Side-chain substitutions in a minibinder against flagellar FliJ

A binder for this site on the flagellar protein FliJ from Methylobacteriaceae faces a chemically mixed surface. Leucine, phenylalanine and alanine lie among charged and polar residues on a mostly helical stretch, and covering the nonpolar groups risks stripping water from their polar neighbours.

The target sequence is: MGSTLKDELRRTFALATLRQQAGTLRNGRHWSQVDALMARSRTLREREGQLFAERYDSRVEAARRRLLDEAAVPERALRPRWAGHDRFDEAGLLRQARREVQAGHERRLGRIMEAEARALTEIVRQAGWQNDLQGQARDAFAREAGPASLAGPVRKSGPTRG

The starting design is a 76-residue minibinder: SSEAILRFLRDKKREMAGSESPILRAVVNFASDQAERIIRRYPDVSDEEEEEAKELIRDFFEQVKKNDEEAQRRAR

The predicted pose of the binder on its target:
């Protein structure tokens, strides 16, 4: 079970809120960065889904074998008699193997979402940082030369890649 | 139950319809689609888990609506 319902919803809503913040940036270059990032994230999630579907049975079988080996080792070490080997729950072990394979898939999806969230956070932060620097430069020039000397265009933000 | 959470999510999405910006609509569609997939993987939720999920959903819709209103003010 690596995550709870609450944890997964929190991460999803946090990512959606970050997408909203990035999407309201008024600079077209930031929009291009966000679109490219979201497209890459979608591609990674789609590839993970494809690999999961392709390798599900083999991953379940590998997990099942591992769980079987782990169950046998403690019994040999702790119980020298044959009492108990005849109560092995094969169906329960298969269900556990399936849960573990599903949890691995979810962890890989979670890492993709976390990477997107970090990249979006950086884009939003850099957009704010650039706007501050442009404002500071404009104010400095106005102080030295007077208002008329700054009649040229003023950009609110510029290209930044994190 | 997870069905109760899904109904609550759909009700909140419906309440947003017609008044949202294109960005907010895209965000809500993404979040709703992902949340439904997540919720369906937890069919056996306790009453406590159900109420926690509903609160997260409510808080999310309130937050993105506030964000959208703020973005509209800055666009003027």
């Amino acid at each position: 079970m690596g995550s709870t319902l609450k944890d997964e919803l929190r991460r999803t809503f946090a990512l959606a809120t970050l997408r909203q913040q990035a999407g309201t940036l008024r600079n077209g270059r930031h929009w291009s960065q966000v679109d490219a990032l979201m497209a890459r994230s979608r591609t990674l999630r789609e590839r993970e889904g494809q690999l999961f579907a392709e390798r599900y049975d083999s991953r379940v079988e590998a997990a099942r074998r591992r769980l079987l080996d782990e169950a046998a080792v403690p019994e040999r070490a702790l119980r020298p008699r044959w009492a108990g080997h005849d109560r092995f729950d094969e169906a329960g072990l298969l269900r556990q193997a399936r849960r573990e394979v599903q949890a691995g898939h979810e962890r890989r999806l979670g890492r993709i979402m976390e990477a997107e969230a970090r990249a979006l956070t950086e884009i939003v932060r850099q957009a704010g940082w650039q706007n501050d620097l442009q404002g500071q430069a404009r104010d400095a020039f106005a102080r030295e030369a007077g208002p008329a000397s700054l009649a040229g265009p003023v950009r609110k933000s510029g290209p930044t890649r994190g | 139950s997870s069905e109760a959470i899904l109904r609550f999510l759909r009700d909140k999405k419906r309440e947003m319809a017609g008044s949202e910006s294109p960005i907010l609509r895209a965000v809500v569609n993404f979040a709703s689609d992902q949340a439904e997939r997540i919720i369906r993987r937890y069919p056996d939720v306790s009453d406590e888990e159900e109420e926690e999920a509903k609160e997260l959903i409510r808080d999310f819709f309130e937050q993105v609506k506030k964000n959208d209103e703020e973005a509209q003010r800055r666009a003027r």

Its second and third helices lie against the target, and the loop between them meets the target's N-terminal end. All structures and outcomes here are computed rather than measured, with each substitution's effect inferred from a predicted interface.

The first design carries K12E+E20D, and predicted binding is essentially unchanged. Binder position 12 is in the first helix and position 20 in the following loop, and neither keeps up a contact with the target before or after substitution. The starting design remains the best so far.

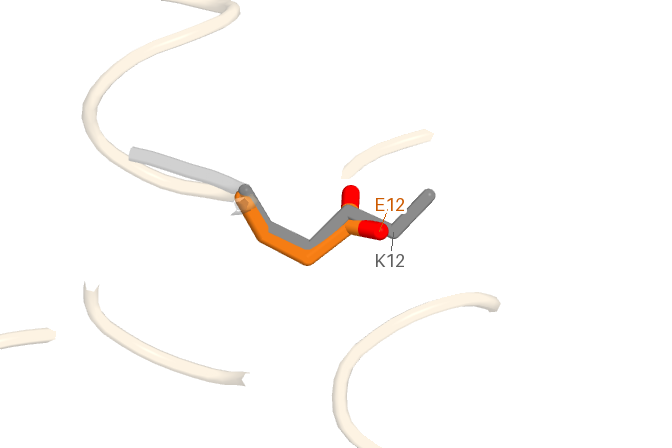
K12E is shown with the old binder laid onto the new pose, the old side chain gray and the new one orange, and no target residue (blue in close-ups) near enough to draw. In every panel, a dashed line is a polar contact in that particular model; the text follows the consensus of the predictions, so the two can differ.

With L24T, in the second helix, the modelled interface is about as good as before. Leucine only grazes target Q20, whereas threonine hydrogen-bonds to it. However, binder I23 loses contact with target Q20 and T24, which may cancel the gain, and the substitution is dropped.

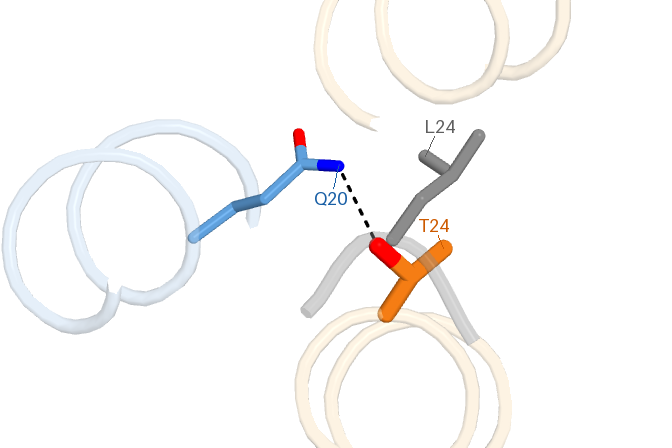
L24T is shown beside target Q20.

L56V+D68N, in the third helix, gives neither a better nor a poorer predicted binder. Valine retains the leucine's contacts with target K6 and F13 and adds L9 and R10, while binder residue 68 still just brushes target Q20. Binder E52 gains a salt bridge to target K6 and binder A53 meets target L5, but binder I23 parts from target Q20. The added contacts bring no net benefit, and the pair is not kept.

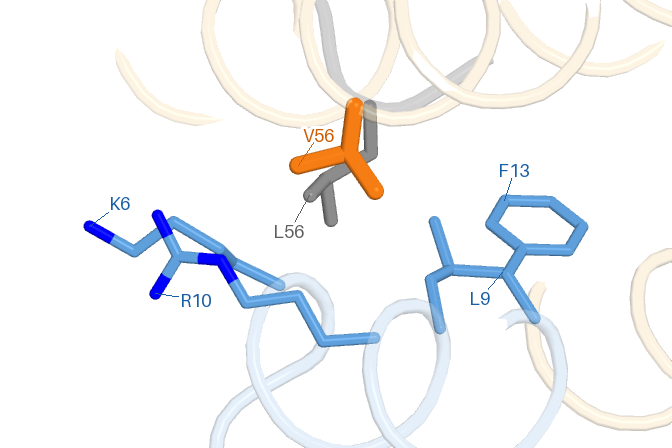
L56V is shown with target K6, L9, R10 and F13.

E15K+Y42H leaves expected binding about level. Binder position 15 has no lasting target contact in either form. In the binder's loop, Y42 lies against target T4, L5 and E8 and hydrogen-bonds to E8 and the S3 backbone. Histidine gives up the bond to S3 but preserves the one to E8 and the contacts with T4 and L5, apparently enough to stand in for tyrosine. The starting design stays in place.

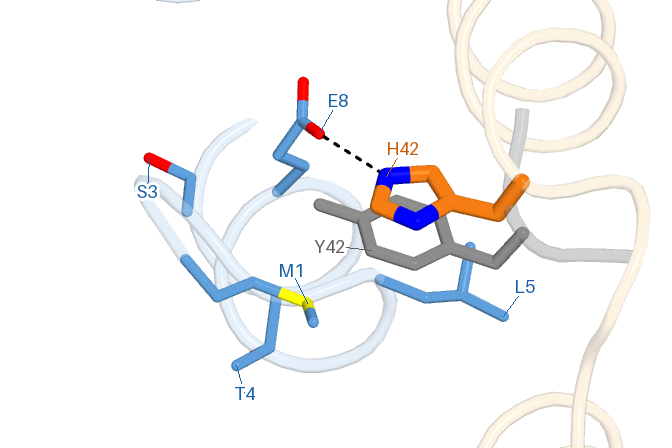
Y42H is shown with target M1, S3, T4, L5 and E8.

I23N, early in the second helix, is expected to make a stronger binder. Isoleucine rests against target Q20, G23 and T24. Asparagine stays against G23 and forms a hydrogen bond to the Q20 backbone, suggesting that a short amide suits this accessible stretch of main chain better than a hydrocarbon does. This becomes the best design so far, and I23N is carried forward.

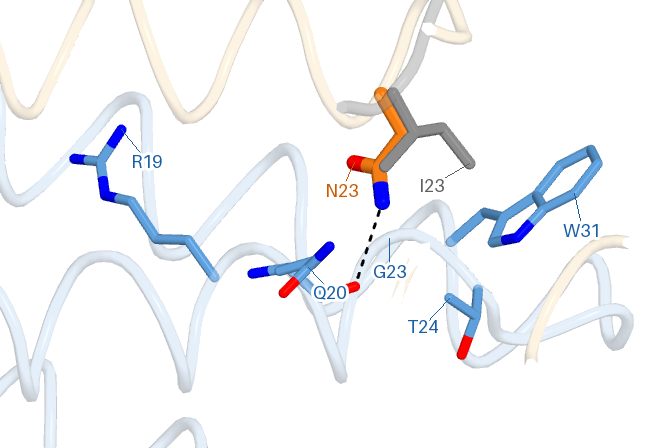
I23N is shown with target R19, Q20, G23, T24 and W31.

Adding F8V+V28A makes no appreciable difference to predicted binding. These positions, in the binder's first and second helices, have no persistent target contact with the larger or the smaller side chains. Elsewhere, binder A53 reaches target L5 and binder L56 loses target F13. Neither substitution is retained.

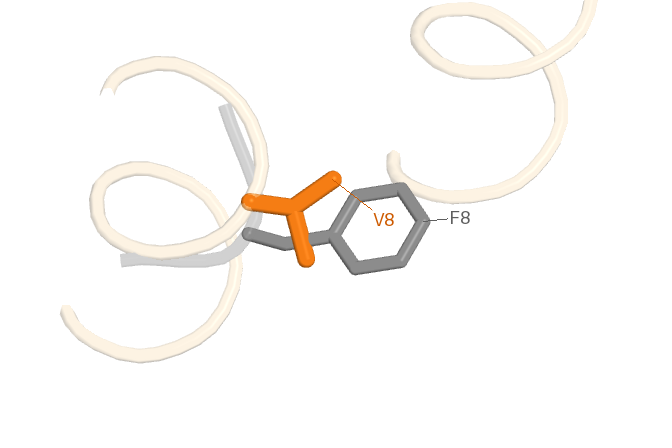
F8V is shown with no target residue close enough to draw.

A75D, near the end of the third helix, yields a comparable predicted binder. Alanine scarcely reaches target R26, while aspartate forms a salt bridge with it. An ion pair at the rim of an interface may do little more than repay the cost of displacing water, and A75D is set aside.

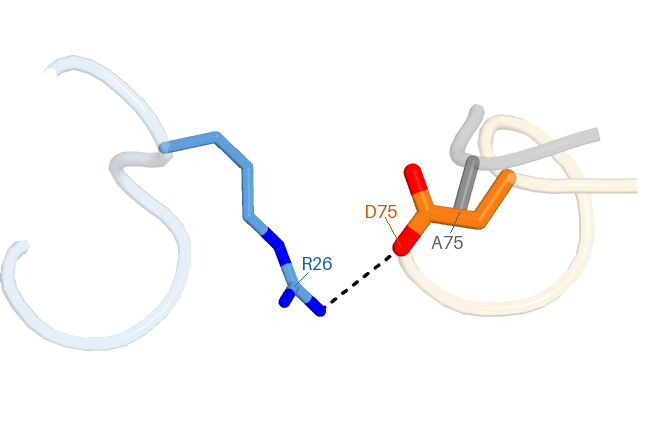
A75D is shown beside target R26.

With I39H+F60V, the modelled interface deteriorates sharply. Binder F60, in the third helix, spans target F13 and A16, but valine reaches only F13. In the second helix, binder I39 lightly touches target L5 and L9, and histidine holds no regular contact. Thinner cover over the nonpolar patch is a plausible cause, although a polar ring at position 39 could also disturb the binder's own packing. Both are discarded.

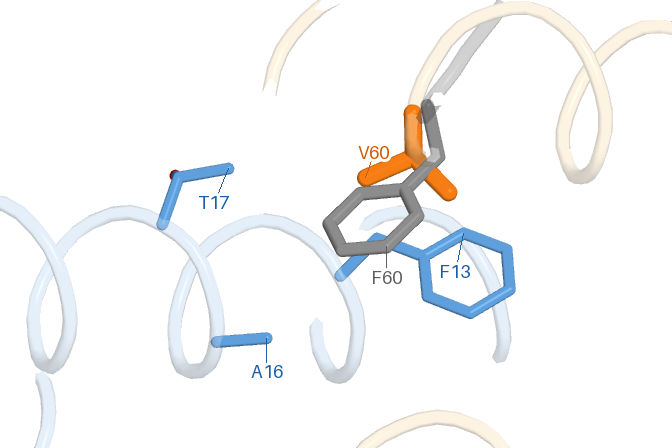
F60V is shown with target F13, A16 and T17.

A31F+A35E produces a much poorer predicted binder and is rejected. Both alanines sit in the second helix against target F13. The new phenylalanine meets target A16 instead, and the glutamate brings a charge up to target L9, T12 and F13. Further along the helix, binder N23 loses target Q20 and G23, and binder V27 loses target A16. The larger side chains probably prevent the helix from seating closely.

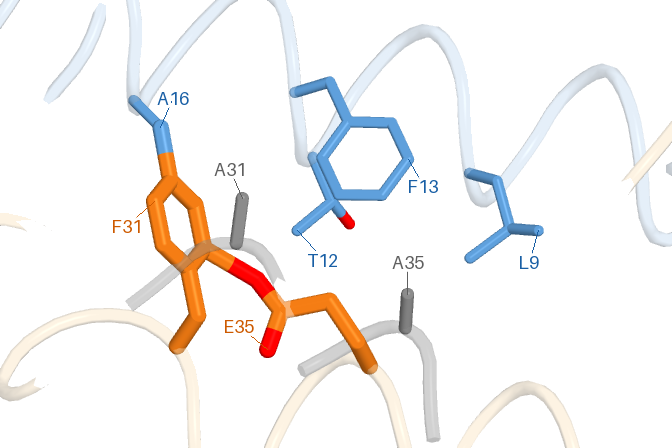
A31F+A35E is shown with target L9, T12, F13 and A16.

The A35Q+I57V design is expected to be a weaker binder. Glutamine touches target L9 in place of F13, and shortening binder residue 57, in the third helix, removes its contact with F13 too. Binder A31 also separates from that ring. Loss of the enclosure around target F13 is the likely explanation, though the blame cannot be divided between the substitutions, and neither is kept.

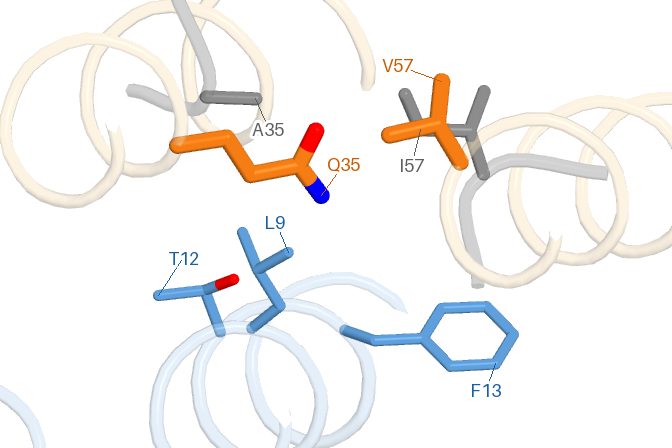
A35Q+I57V is shown with target L9, T12 and F13.

With I38V+V64I, the modelled interface improves. Binder residue 38, in the second helix, still lies against target E8 and L9. Binder residue 64, in the third, still touches target Q20 and hydrogen-bonds to it through its own backbone. The only contact to change is a lost one, between binder Q34 and target T12, so the contacts do not explain the gain. Both substitutions join I23N in the best design so far.

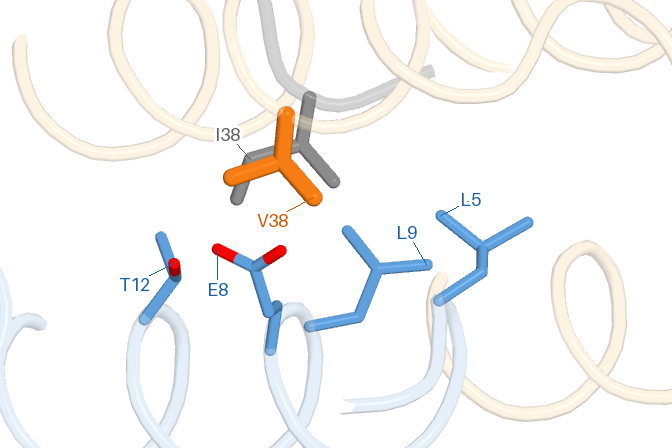
I38V is shown with target L5, E8, L9 and T12.

Y42K+S46T, in the loop between the second and third helices, gives a better predicted binder. Lysine preserves the tyrosine's hydrogen bond to the target S3 backbone and its contact with L5, and it forms salt bridges with target E8 and E106. Binder residue 46 stays out of steady contact, while binder V45 gains target L5 and binder I39 slips away from target L9. A positive charge between the glutamates is the likeliest source of the benefit, although S46T could contribute through loop shape. The pair is carried forward.

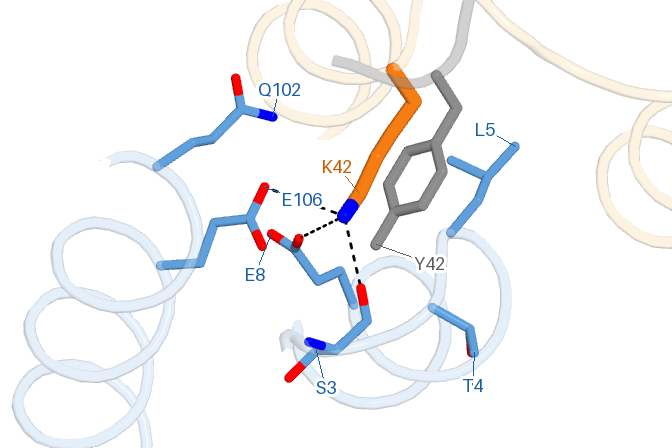
Y42K is shown with target S3, T4, L5, E8, Q102 and E106.

On this background, N23E is expected to weaken binding. Glutamate forms a salt bridge with target R26 but gives up the asparagine's hydrogen bond to the target Q20 backbone and its contact with G23. The close fit to the main chain appears to be worth more than the ion pair, and asparagine stays.

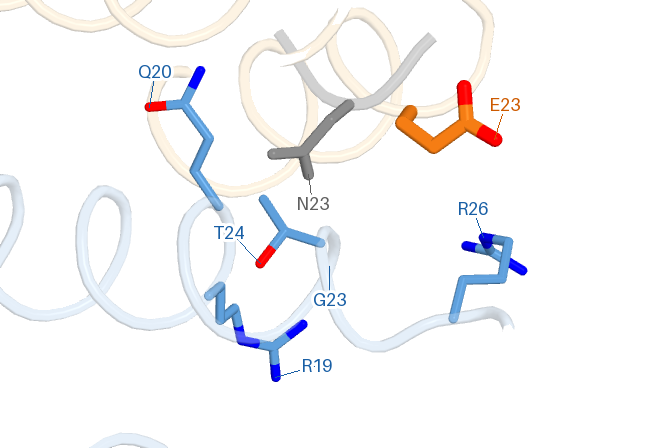
N23E is shown with target R19, Q20, G23, T24 and R26.

I5L+K42Y makes a far poorer predicted binder and is not adopted. Binder residue 5, in the first helix, only skims target L5 in either form. The restored tyrosine recovers its earlier contacts with target S3, T4, L5 and E8, but the salt bridges to E8 and E106 disappear, and binder V45 leaves target L5. This supports a role for the lysine's charge without excluding an effect of I5L.

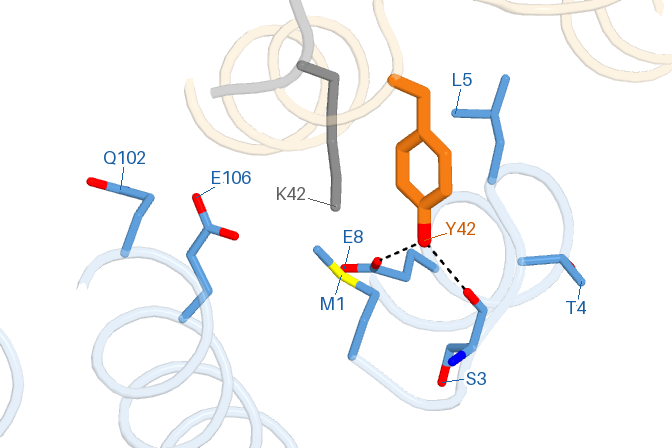
K42Y is shown with target M1, S3, T4, L5, E8, Q102 and E106.

When K42F+K66A is introduced, the modelled interface deteriorates. Phenylalanine lies against target S3, T4, L5 and E8, but lacks the lysine's hydrogen bond and salt bridges. Binder I39 and A53 pick up target L9 and L5 respectively, as binder V45 loses L5. Binder position 66, in the third helix, has no stable target contact either way, so the missing polar interactions at position 42 are the more direct explanation. Both lysines are retained.

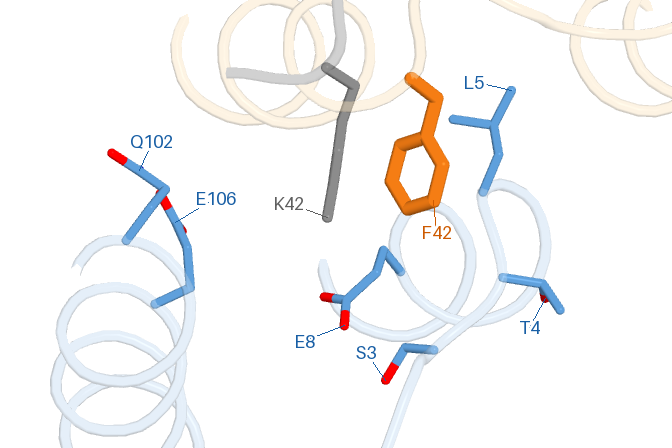
K42F is shown with target S3, T4, L5, E8, Q102 and E106.

The A53Y+N67D design is expected to be a much weaker binder. In the third helix, A53 hardly reaches target L5 and L9, whereas tyrosine presses against L5, K6 and L9. New contacts appear nearby, including a salt bridge from binder E52 to target K6, but binder K42 loses its bonds to target S3 and E8, and binder A31 loses target F13. Meanwhile, aspartate at binder position 67 forfeits the asparagine's hydrogen bond to target Q20 and only grazes it. Wedging by the tyrosine, loss of the amide, or both could be responsible, and the pair is dropped.

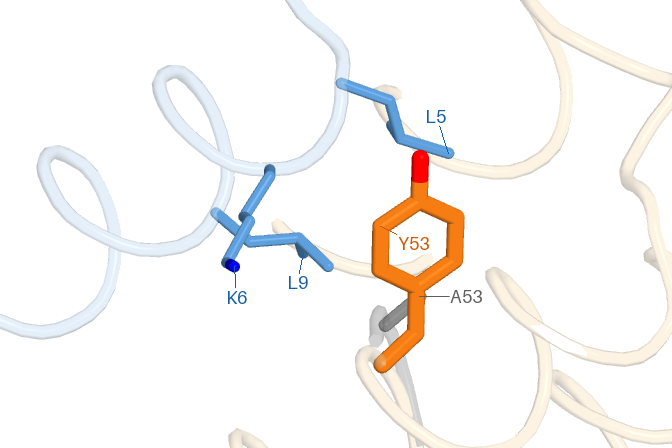
A53Y is shown with target L5, K6 and L9.

N23H+E70S results in a markedly poorer predicted binder and is discarded. Histidine maintains the hydrogen bond to the target Q20 backbone and the contact with G23, and also leans against Q20. Binder position 70, in the third helix, has no sustained target contact before or after. These contacts offer no explanation for so large a decline.

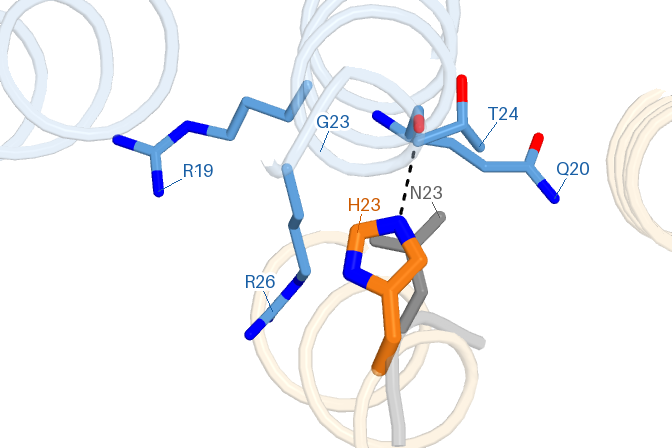
N23H is shown with target R19, Q20, G23, T24 and R26.

With I64Y+E70Q, the modelled interface deteriorates greatly. Tyrosine keeps the isoleucine's backbone hydrogen bond and contact with target Q20, but binder N23 loses its bond to that residue and binder V45 loses target L5. The bulky ring may shift the binder's seating. Position 70 again makes no steady contact, yet both designs that replace binder E70 fare badly, so an indirect role for it remains possible. Neither substitution is kept.

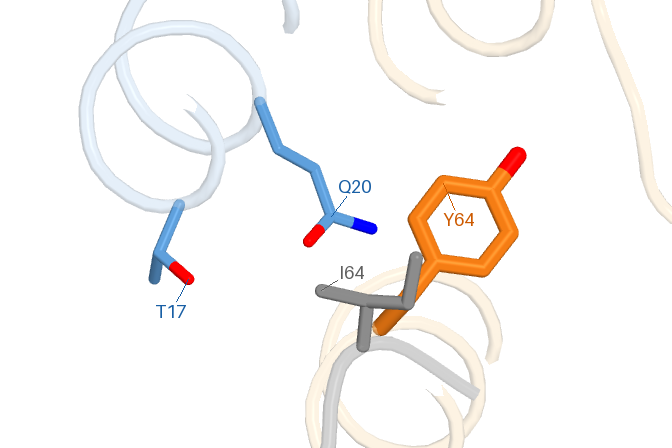
I64Y is shown with target T17 and Q20.

The best design overall carries I23N+I38V+Y42K+S46T+V64I. It is a far better predicted binder than the starting design, and its interface is modelled with confidence.

Its sequence is: SSEAILRFLRDKKREMAGSESPNLRAVVNFASDQAERVIRRKPDVTDEEEEEAKELIRDFFEQIKKNDEEAQRRAR

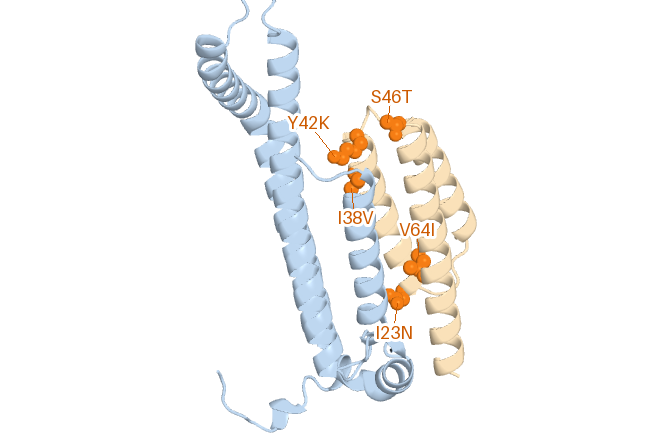
The whole final complex is shown with the target pale blue, the binder pale orange and the side chains that differ from the start as orange spheres.

The predictions favor a binder with a closely fitted nonpolar centre and polar anchors on either side. At the centre, binder A31, A35, L56, I57 and F60 surround target F13, while binder V27 and F30 cover target A16 and its neighbours. This arrangement appears to need small side chains at 31 and 35 and full-sized hydrophobic ones at 57 and 60. At one end, target E8 and E106 are best matched by positive charge, supplied by binder R41 and K42, with binder V38 and V45 covering the nearby target leucines. At the other, target Q20 is held by short neutral amides at binder positions 23 and 67 and an aliphatic side chain at 64. Of these preferences, only asparagine at 23 is supported by substitutions made alone.

The predictions disfavor designs that add bulk at binder positions 31, 35 or 53, put an aromatic ring at 64, trim 57 or 60, exchange the lysine at 42 for an uncharged ring, or replace the amides with acids. Binder E70 is prudently left in place. Salt bridges to target R26 bring no predicted gain, and extra contacts do not appear to compensate for disturbing the fit around target F13, Q20 and the glutamate pair.